The target was a yippee-like protein from the walnut family, Juglandaceae. Its site centred on an exposed strand and the loops at either end, with aromatic side chains close by.

Target sequence: MGRLYLIEYDQTPDKRFYLCRSCQTHIASAQDFLSSTLVNIFFEKVVNVVIDDPVHYWRDLKDRTVANVLCIKCNILLGRKYVEVEEPTLEIREGTIRMEQKKLLFWNGKVLVDELPIPQSEAFV

The starting design was a 67-residue minibinder: MIVSAKTFEEFRRKLRELGVLDEERREELRRLQRMAENLGIPVYPKAEIDEDGNVELMIVPTPEELQ

Here is the predicted structure of the unmutated complex.
Amino acid sequence: MGRLYLIEYDQTPDKRFYLCRSCQTHIASAQDFLSSTLVNIFFEKVVNVVIDDPVHYWRDLKDRTVANVLCIKCNILLGRKYVEVEEPTLEIREGTIRMEQKKLLFWNGKVLVDELPIPQSEAFV
Amino acid sequence: MIVSAKTFEEFRRKLRELGVLDEERREELRRLQRMAENLGIPVYPKAEIDEDGNVELMIVPTPEELQ
């Protein structure tokens, strides 16, 4: 409990990184960014997280084993780590991490910005 | 099928030529382009189009060698 080791990125104009929205613990450097849709962001590597026991699930006729990725400081669920993937892709393969944009903040070199999709019009379900 | 381009302008042209650039996709691209501008790192747009014609849009880091 009392031996929390955190990786800290320099919060300087030349650095870009993501933070936990809830407690601002540093989570990922922009250098480890693999891709992003409006909703999800994929990383090759993340820091300051806890990885839970993997669970098996099935999606799109493919087997996958994933583990919950939690912020090490505040324990909110940030995303999932792919532990085992049938028919992997560049983004969805062993070791990569998918996180929801809405769970993160971003240091853009000047200010912290909200990583939620920028609203243009109301989305329909 | 995978479609990409060096700029969002070229990317829109490619999607238009493929017949997949409707108003919904134009709005998604505007949001992705704004996201790319906020990131402050070099990125390019990419689309994955499945056999049913579903389009998933994304941004991807530009490799350092190509910057």

Every structure and outcome described here came from computational prediction, and no binding was measured.

The binder's third strand ran against the target's, with a backbone hydrogen bond between binder Ile59 and target Ser36. Its second helix reached from target Thr37 and Leu38 at one end of the site to Phe33 and Phe106 at the other. Each mutant was compared with the reference, meaning the best design up to that point, initially the starting sequence.

The first substitution, E27S, shortened a glutamate on the second helix that only grazed target Gln120 and Ser121. The modelled interface was essentially unchanged, and the reference stayed. Serine made no lasting contact with the target, so the glutamate had probably contributed little.

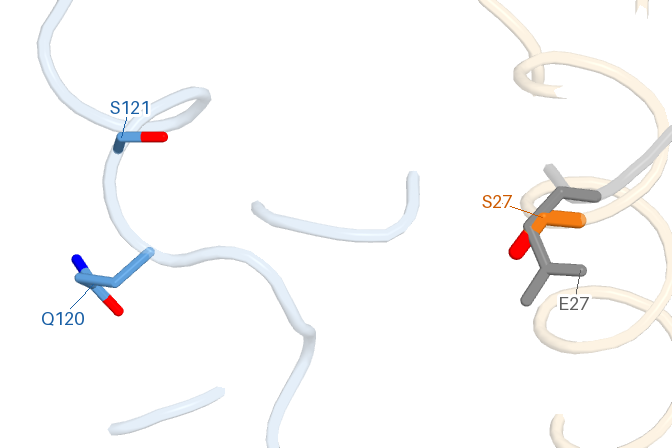
E27S near target Gln120 and Ser121, with the old side chain in gray, the new one in orange and target residues in blue. Each close-up shows one of several predicted models, with close polar atoms joined by dashes; a bond that most other predictions lack is treated as absent in the text.

L32E put a carboxylate on the same helix, where leucine had packed against target Thr37 and Leu38. The modelled interface deteriorated sharply. The binder could no longer be placed with confidence, so there were no new contacts to read. A charge pressed against these side chains would likely shed water without finding a compensating partner.

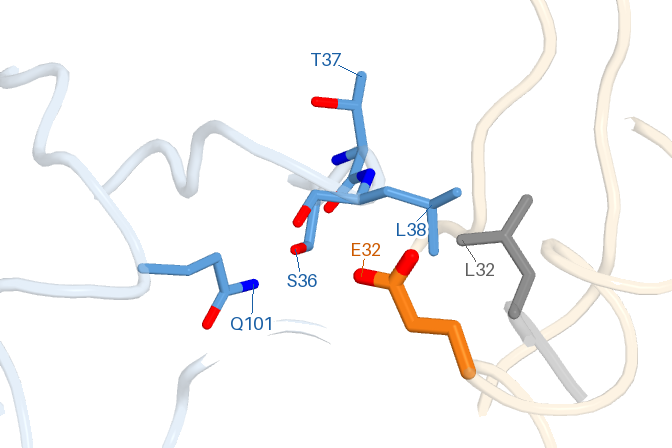
L32E laid onto the earlier design's pose, with target Ser36, Thr37, Leu38 and Gln101.

Binder Arg31 lay against target Leu38 and Pro117 and donated a hydrogen bond to the backbone of Ile118. Exchanging it for lysine, R31K, made no appreciable difference, and the arginine was retained. Lysine kept only the Leu38 contact, which suggested that the aliphatic stem common to both residues was sufficient.

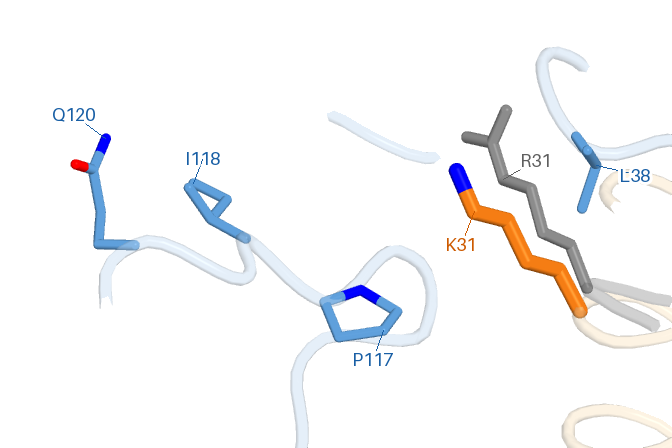
R31K with target Leu38, Pro117, Ile118 and Gln120.

L32G removed the side chain that rested on target Thr37 and Leu38. A large deterioration of the modelled interface followed, with no reliable docking position. Avoiding a charge was evidently not enough here. Glycine presumably left a gap where leucine had supplied nonpolar surface, and it may also have loosened the helix.

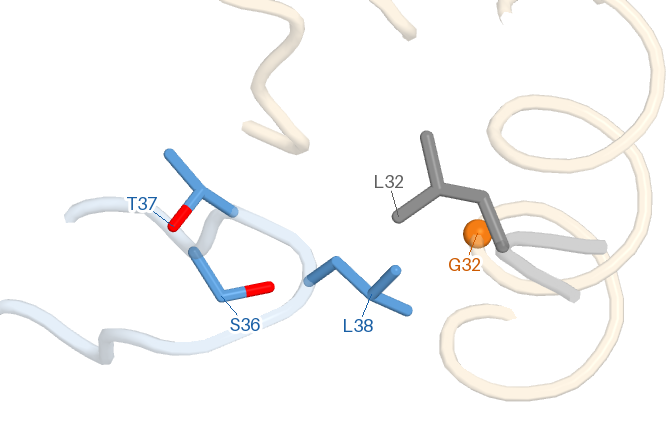
L32G with target Ser36, Thr37 and Leu38.

On the third strand, L57I replaced a leucine that made only glancing contact with target Ser36 and Thr37. The modelled interface improved, and this mutant became the reference. Isoleucine touched those residues just as lightly, but over on the helix, binder Asn38 gained a hydrogen bond to target Asn108. The local contacts did not explain the gain. Beta-branched residues favor strands, so isoleucine may have steadied this one or adjusted how the helix sat against it.

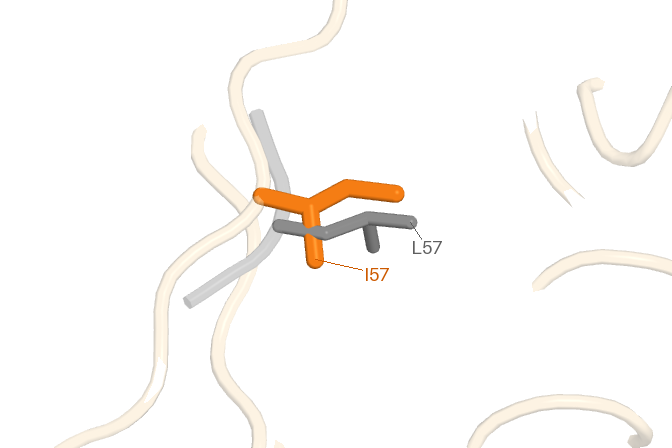
L57I, with no target residue near enough to be drawn.

E28M exchanged a helix glutamate that leaned on target Leu38 for an uncharged side chain of similar reach. The modelled interface held level, and the substitution was not carried forward. Methionine leaned on the same leucine, apparently offering little beyond what the glutamate's methylene groups already provided.

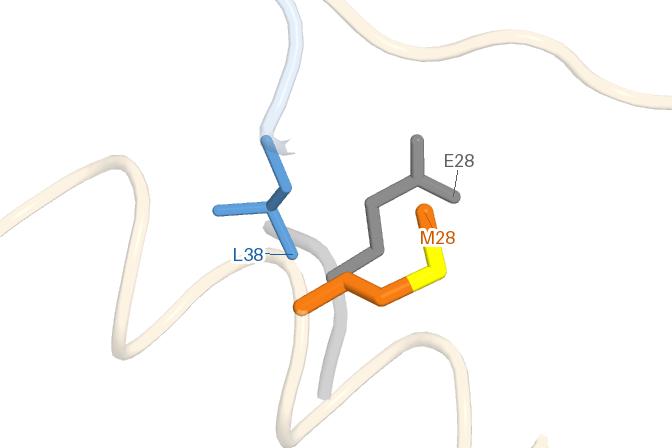
E28M beside target Leu38.

Lys46, on the binder's second strand, had no persistent contact with the target. With K46R the modelled interface was much as before, so lysine stayed. Arginine just brushed target Glu91. The charges were complementary, but so light an encounter was probably worth little.

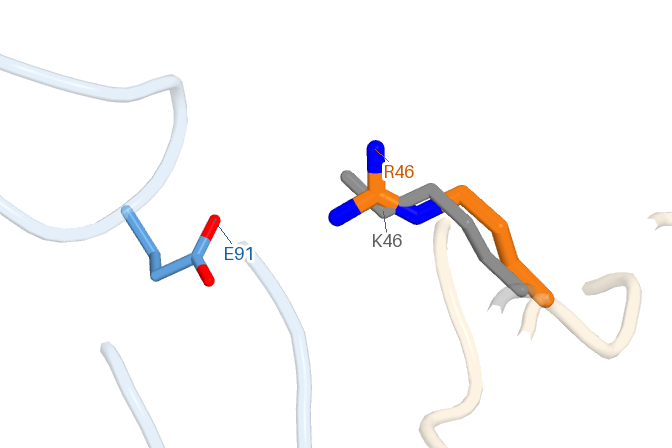
K46R near target Glu91.

I59W introduced the largest side chain at the strand pairing, where isoleucine packed against target Phe33 and Ser36 and shared a backbone hydrogen bond with the latter. The modelled interface deteriorated severely, and the prediction settled on no convincing arrangement. Paired strands leave a side chain little freedom to move aside, and the indole was probably too big for the space.

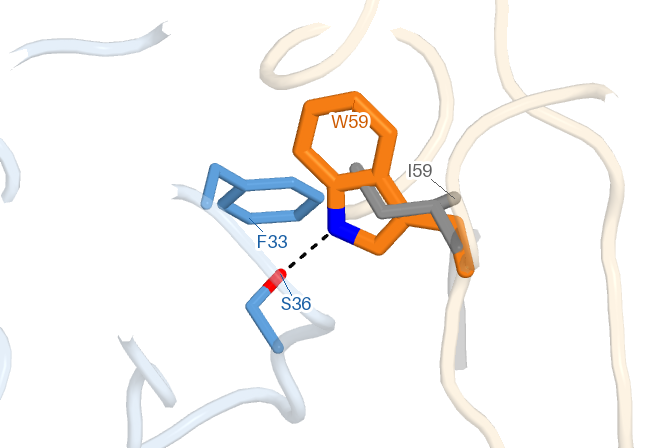
I59W with target Phe33 and Ser36.

Toward the end of the helix, binder Leu39 sat against target Phe33 and Phe106. L39M neither improved nor worsened the modelled interface noticeably, and leucine was kept. Methionine held on to Phe33 but not Phe106. Binder Asn38 also lost its hydrogen bond to target Asn108, and binder Ile41 its packing on Phe33. A flexible hydrophobic residue seemed adequate here, and the Asn108 bond was evidently not indispensable.

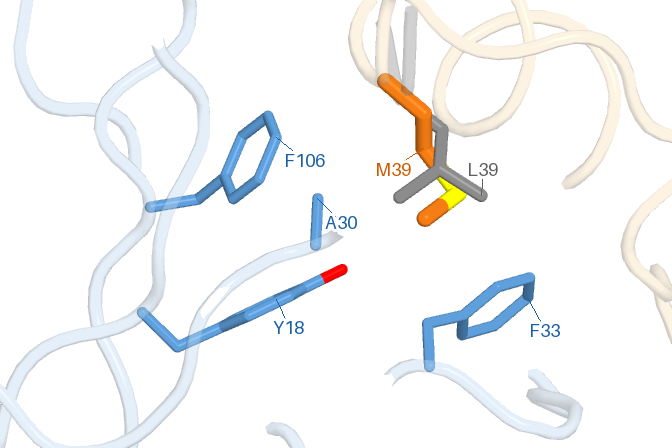
L39M among target Tyr18, Ala30, Phe33 and Phe106.

N38Y changed the neighboring binder asparagine, which packed on target Phe106 as well as bonding to Asn108. The modelled interface deteriorated. Tyrosine only skimmed Phe106, Asn108 and Pro117, and the hydrogen bond was gone. The ring apparently could not settle where the short amide had fitted, so both close packing and a polar contact were given up.

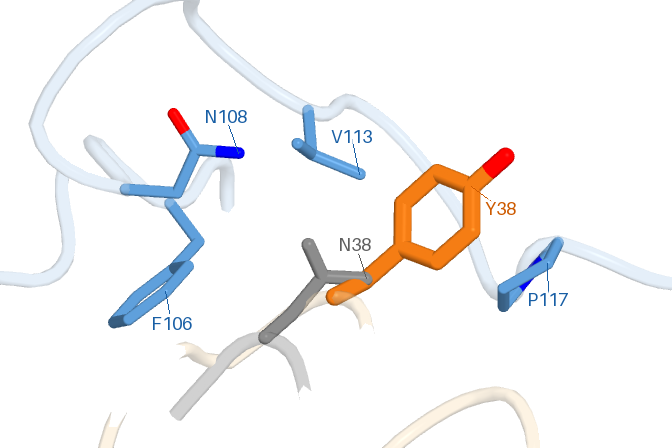
N38Y with target Phe106, Asn108, Val113 and Pro117.

L32W enlarged the leucine facing target Thr37 and Leu38 while keeping the position hydrophobic. Here the modelled interface deteriorated drastically, leaving no trustworthy placement of the binder. Taken with the glutamate and glycine mutants, this implied a snug site that needed both nonpolar character and roughly the volume of leucine.

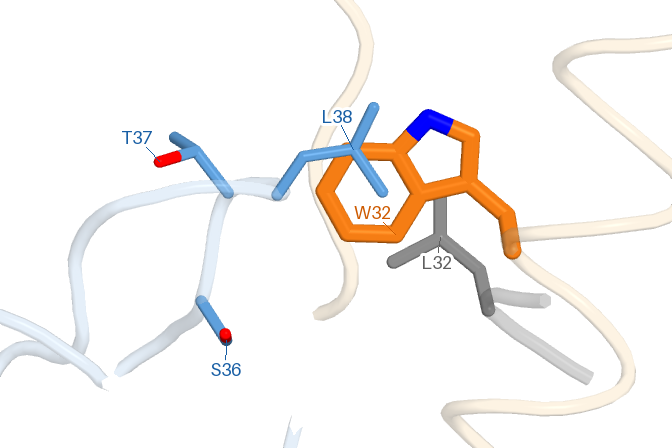
L32W with target Ser36, Thr37 and Leu38.

I59Y placed a phenol ring where isoleucine met target Phe33 and Ser36. The result was a large deterioration in the modelled interface. Tyrosine nevertheless preserved both contacts and the backbone hydrogen bond, and binder Val60 gained packing on target Ser35. Elsewhere, binder Asn38 lost its bond to Asn108 and binder Ile41 came away from Phe33. Making room for the ring may have displaced the end of the helix, although the same losses had been tolerated in L39M and could not be the whole explanation.

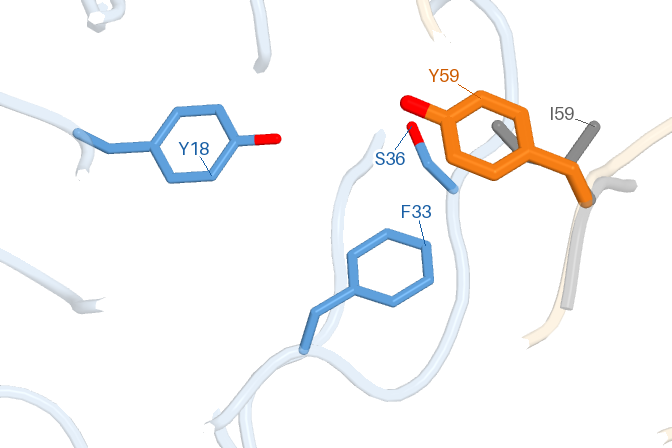
I59Y with target Tyr18, Phe33 and Ser36.

I59V trimmed one carbon from that isoleucine, again at its contact with target Phe33 and Ser36. The modelled interface deteriorated, though less than with either aromatic residue. Valine maintained the backbone bond and packing at Ser36 but no longer reached Phe33, and binder Asn38 lost its bond to Asn108. Isoleucine therefore seemed long enough to touch the phenylalanine without crowding it.

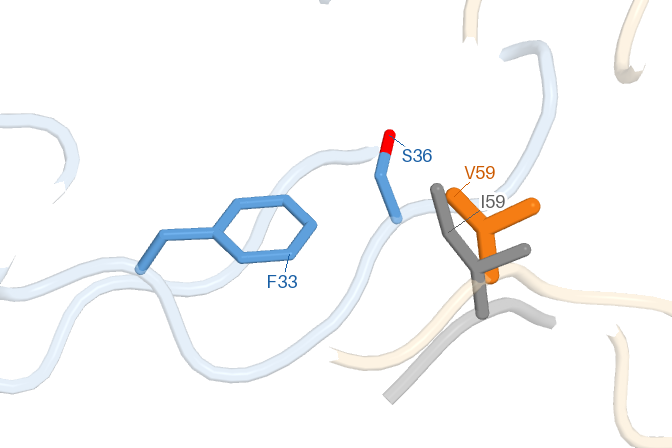
I59V with target Phe33 and Ser36.

I57G stripped the side chain from the strand position that lightly touched target Ser36 and Thr37. The modelled interface deteriorated markedly. Those faint contacts persisted, while the bond from binder Asn38 to Asn108 disappeared. Binder Glu48 also moved away from the like charge of target Glu91, without rescuing the mutant. The order of isoleucine, then leucine, then glycine was consistent with a role in supporting the binder's own strand and fold.

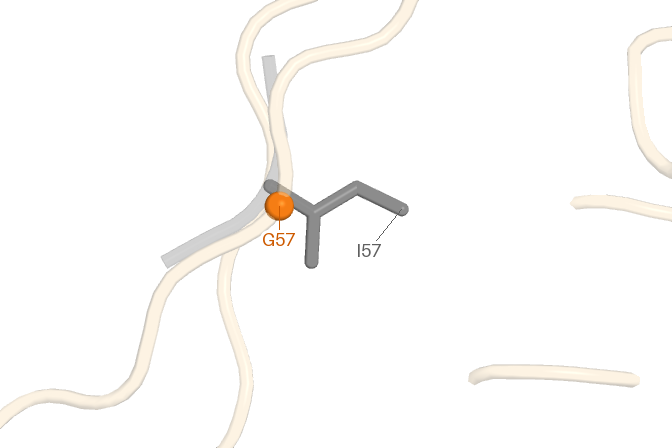
I57G, with no target residue within drawing range.

L39Y offered an aromatic ring to target Phe33 and Phe106 in place of the leucine packed against them. The modelled interface deteriorated by a wide margin. Tyrosine still contacted both rings, and its backbone formed a hydrogen bond to target Arg16, while binder Asn38 lost its bond to Asn108. These contacts hardly accounted for so large a change. Since methionine had been accepted, the bulk and rigidity of the ring, or its hydroxyl, were plausible causes.

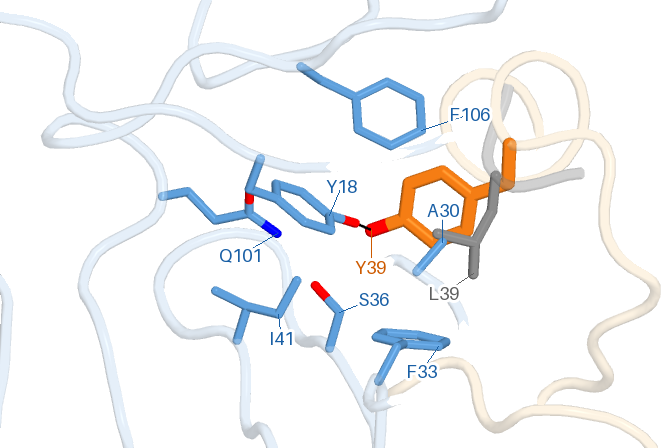
L39Y with target Tyr18, Ala30, Phe33, Ser36, Gln101 and Phe106.

Just beyond the third strand, binder Pro61 rested on target Phe33 and Leu34. With P61R the modelled interface improved, and the mutant, which also carried L57I, became the new reference. Arginine retained that packing, hydrogen-bonded to the backbone of target Gln31 and Phe33, and made a backbone-to-backbone bond with Leu34. Proline has no amide hydrogen to donate, so replacing it probably let the strand pairing extend, while the long side chain could reach carbonyls in the target's loop.

The surroundings changed too. Binder Val43 now packed on target Phe33, Val60 on Ser35 and Thr62 on Leu90, and binder Glu48 no longer sat near target Glu91. With only arginine tried, the benefit of removing proline could not be separated from that of the new side chain.

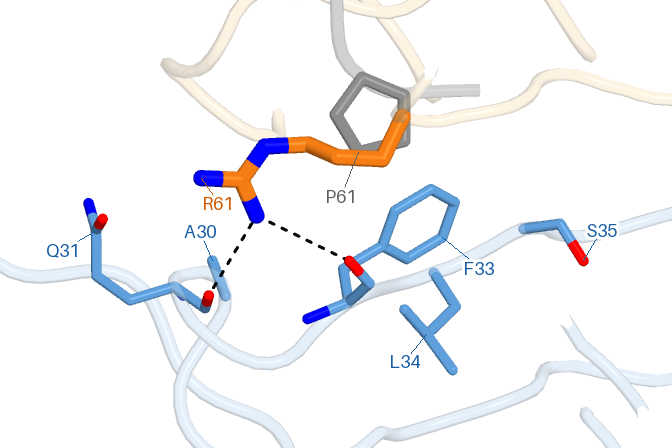
P61R with target Ala30, Gln31, Phe33, Leu34 and Ser35.

E28M was then tried in this background, where the glutamate still lay against target Leu38. Once more the modelled interface showed no real change, and glutamate remained. Methionine reproduced the contact, supporting the idea that this position was indifferent to the loss of its charge.

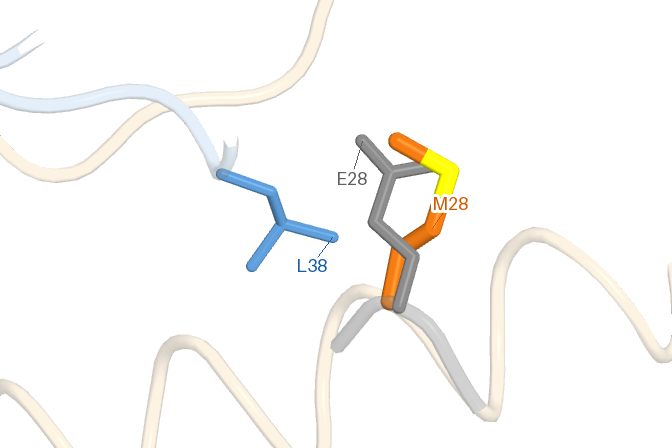
E28M in the P61R background, beside target Leu38.

By now binder Leu39 was nestled among target Tyr18, Ala30, Phe33 and Phe106. L39I moved its branch point closer to the backbone and left the modelled interface about where it was, so the reference stood. Isoleucine packed only on Phe33, and binder Asn38 lost its packing on Phe106. As with methionine, a medium-sized nonaromatic side chain that reached Phe33 appeared to suffice.

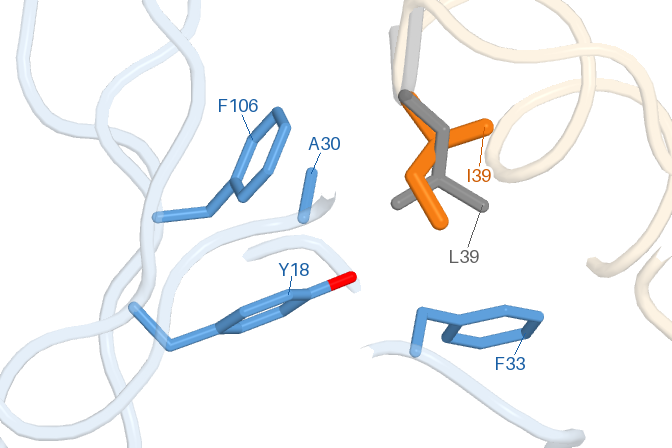
L39I among target Tyr18, Ala30, Phe33 and Phe106.

M35Q put an amide in the middle of the helix, where methionine had packed against target Glu115. The modelled interface came out comparable, and the substitution was not adopted. Glutamine formed hydrogen bonds to target Tyr18, Ser36 and Gln101 instead. These may simply have repaid the cost of taking an amide out of water and giving up the methionine's packing.

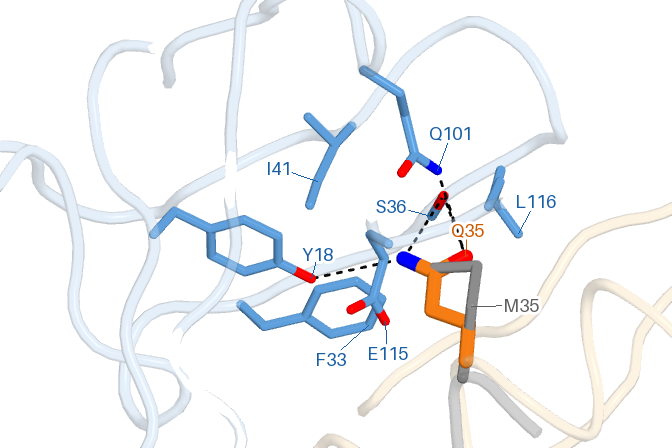
M35Q with target Tyr18, Ser36, Gln101 and Glu115.

The best design overall carried L57I and P61R. Its modelled interface improved on the starting one and was predicted with confidence.

Final sequence: MIVSAKTFEEFRRKLRELGVLDEERREELRRLQRMAENLGIPVYPKAEIDEDGNVEIMIVRTPEELQ

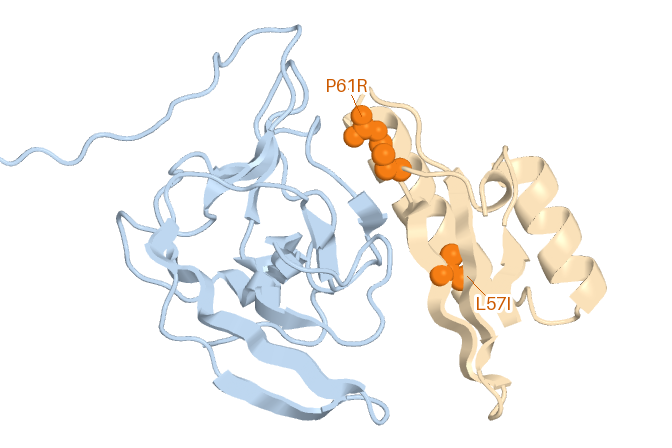
The final complex, with the target in pale blue, the binder in pale orange and the side chains that differ from the start as orange spheres.

For this target, the predictions favored a binder strand paired with Leu34 to Ser36 and flanked by closely fitted aliphatic side chains. On the binder, that meant isoleucine at 59 to reach target Phe33, leucine at 32 against target Thr37 and Leu38, and leucine, methionine or isoleucine at 39 beside Phe33. They preferred arginine to proline at 61, where both backbone and side chain could bond to the target's main chain. Isoleucine did best at 57, probably as structural support, and asparagine suited 38 better than tyrosine, next to target Phe106 and Asn108.

Binder positions 27, 28, 31, 35 and 46 accepted the substitutions tried without a predicted gain. The changes to avoid were aromatic rings at 32, 38, 39 and 59, glycine at 32 or 57, a negative charge at 32, and even a small shortening at 59.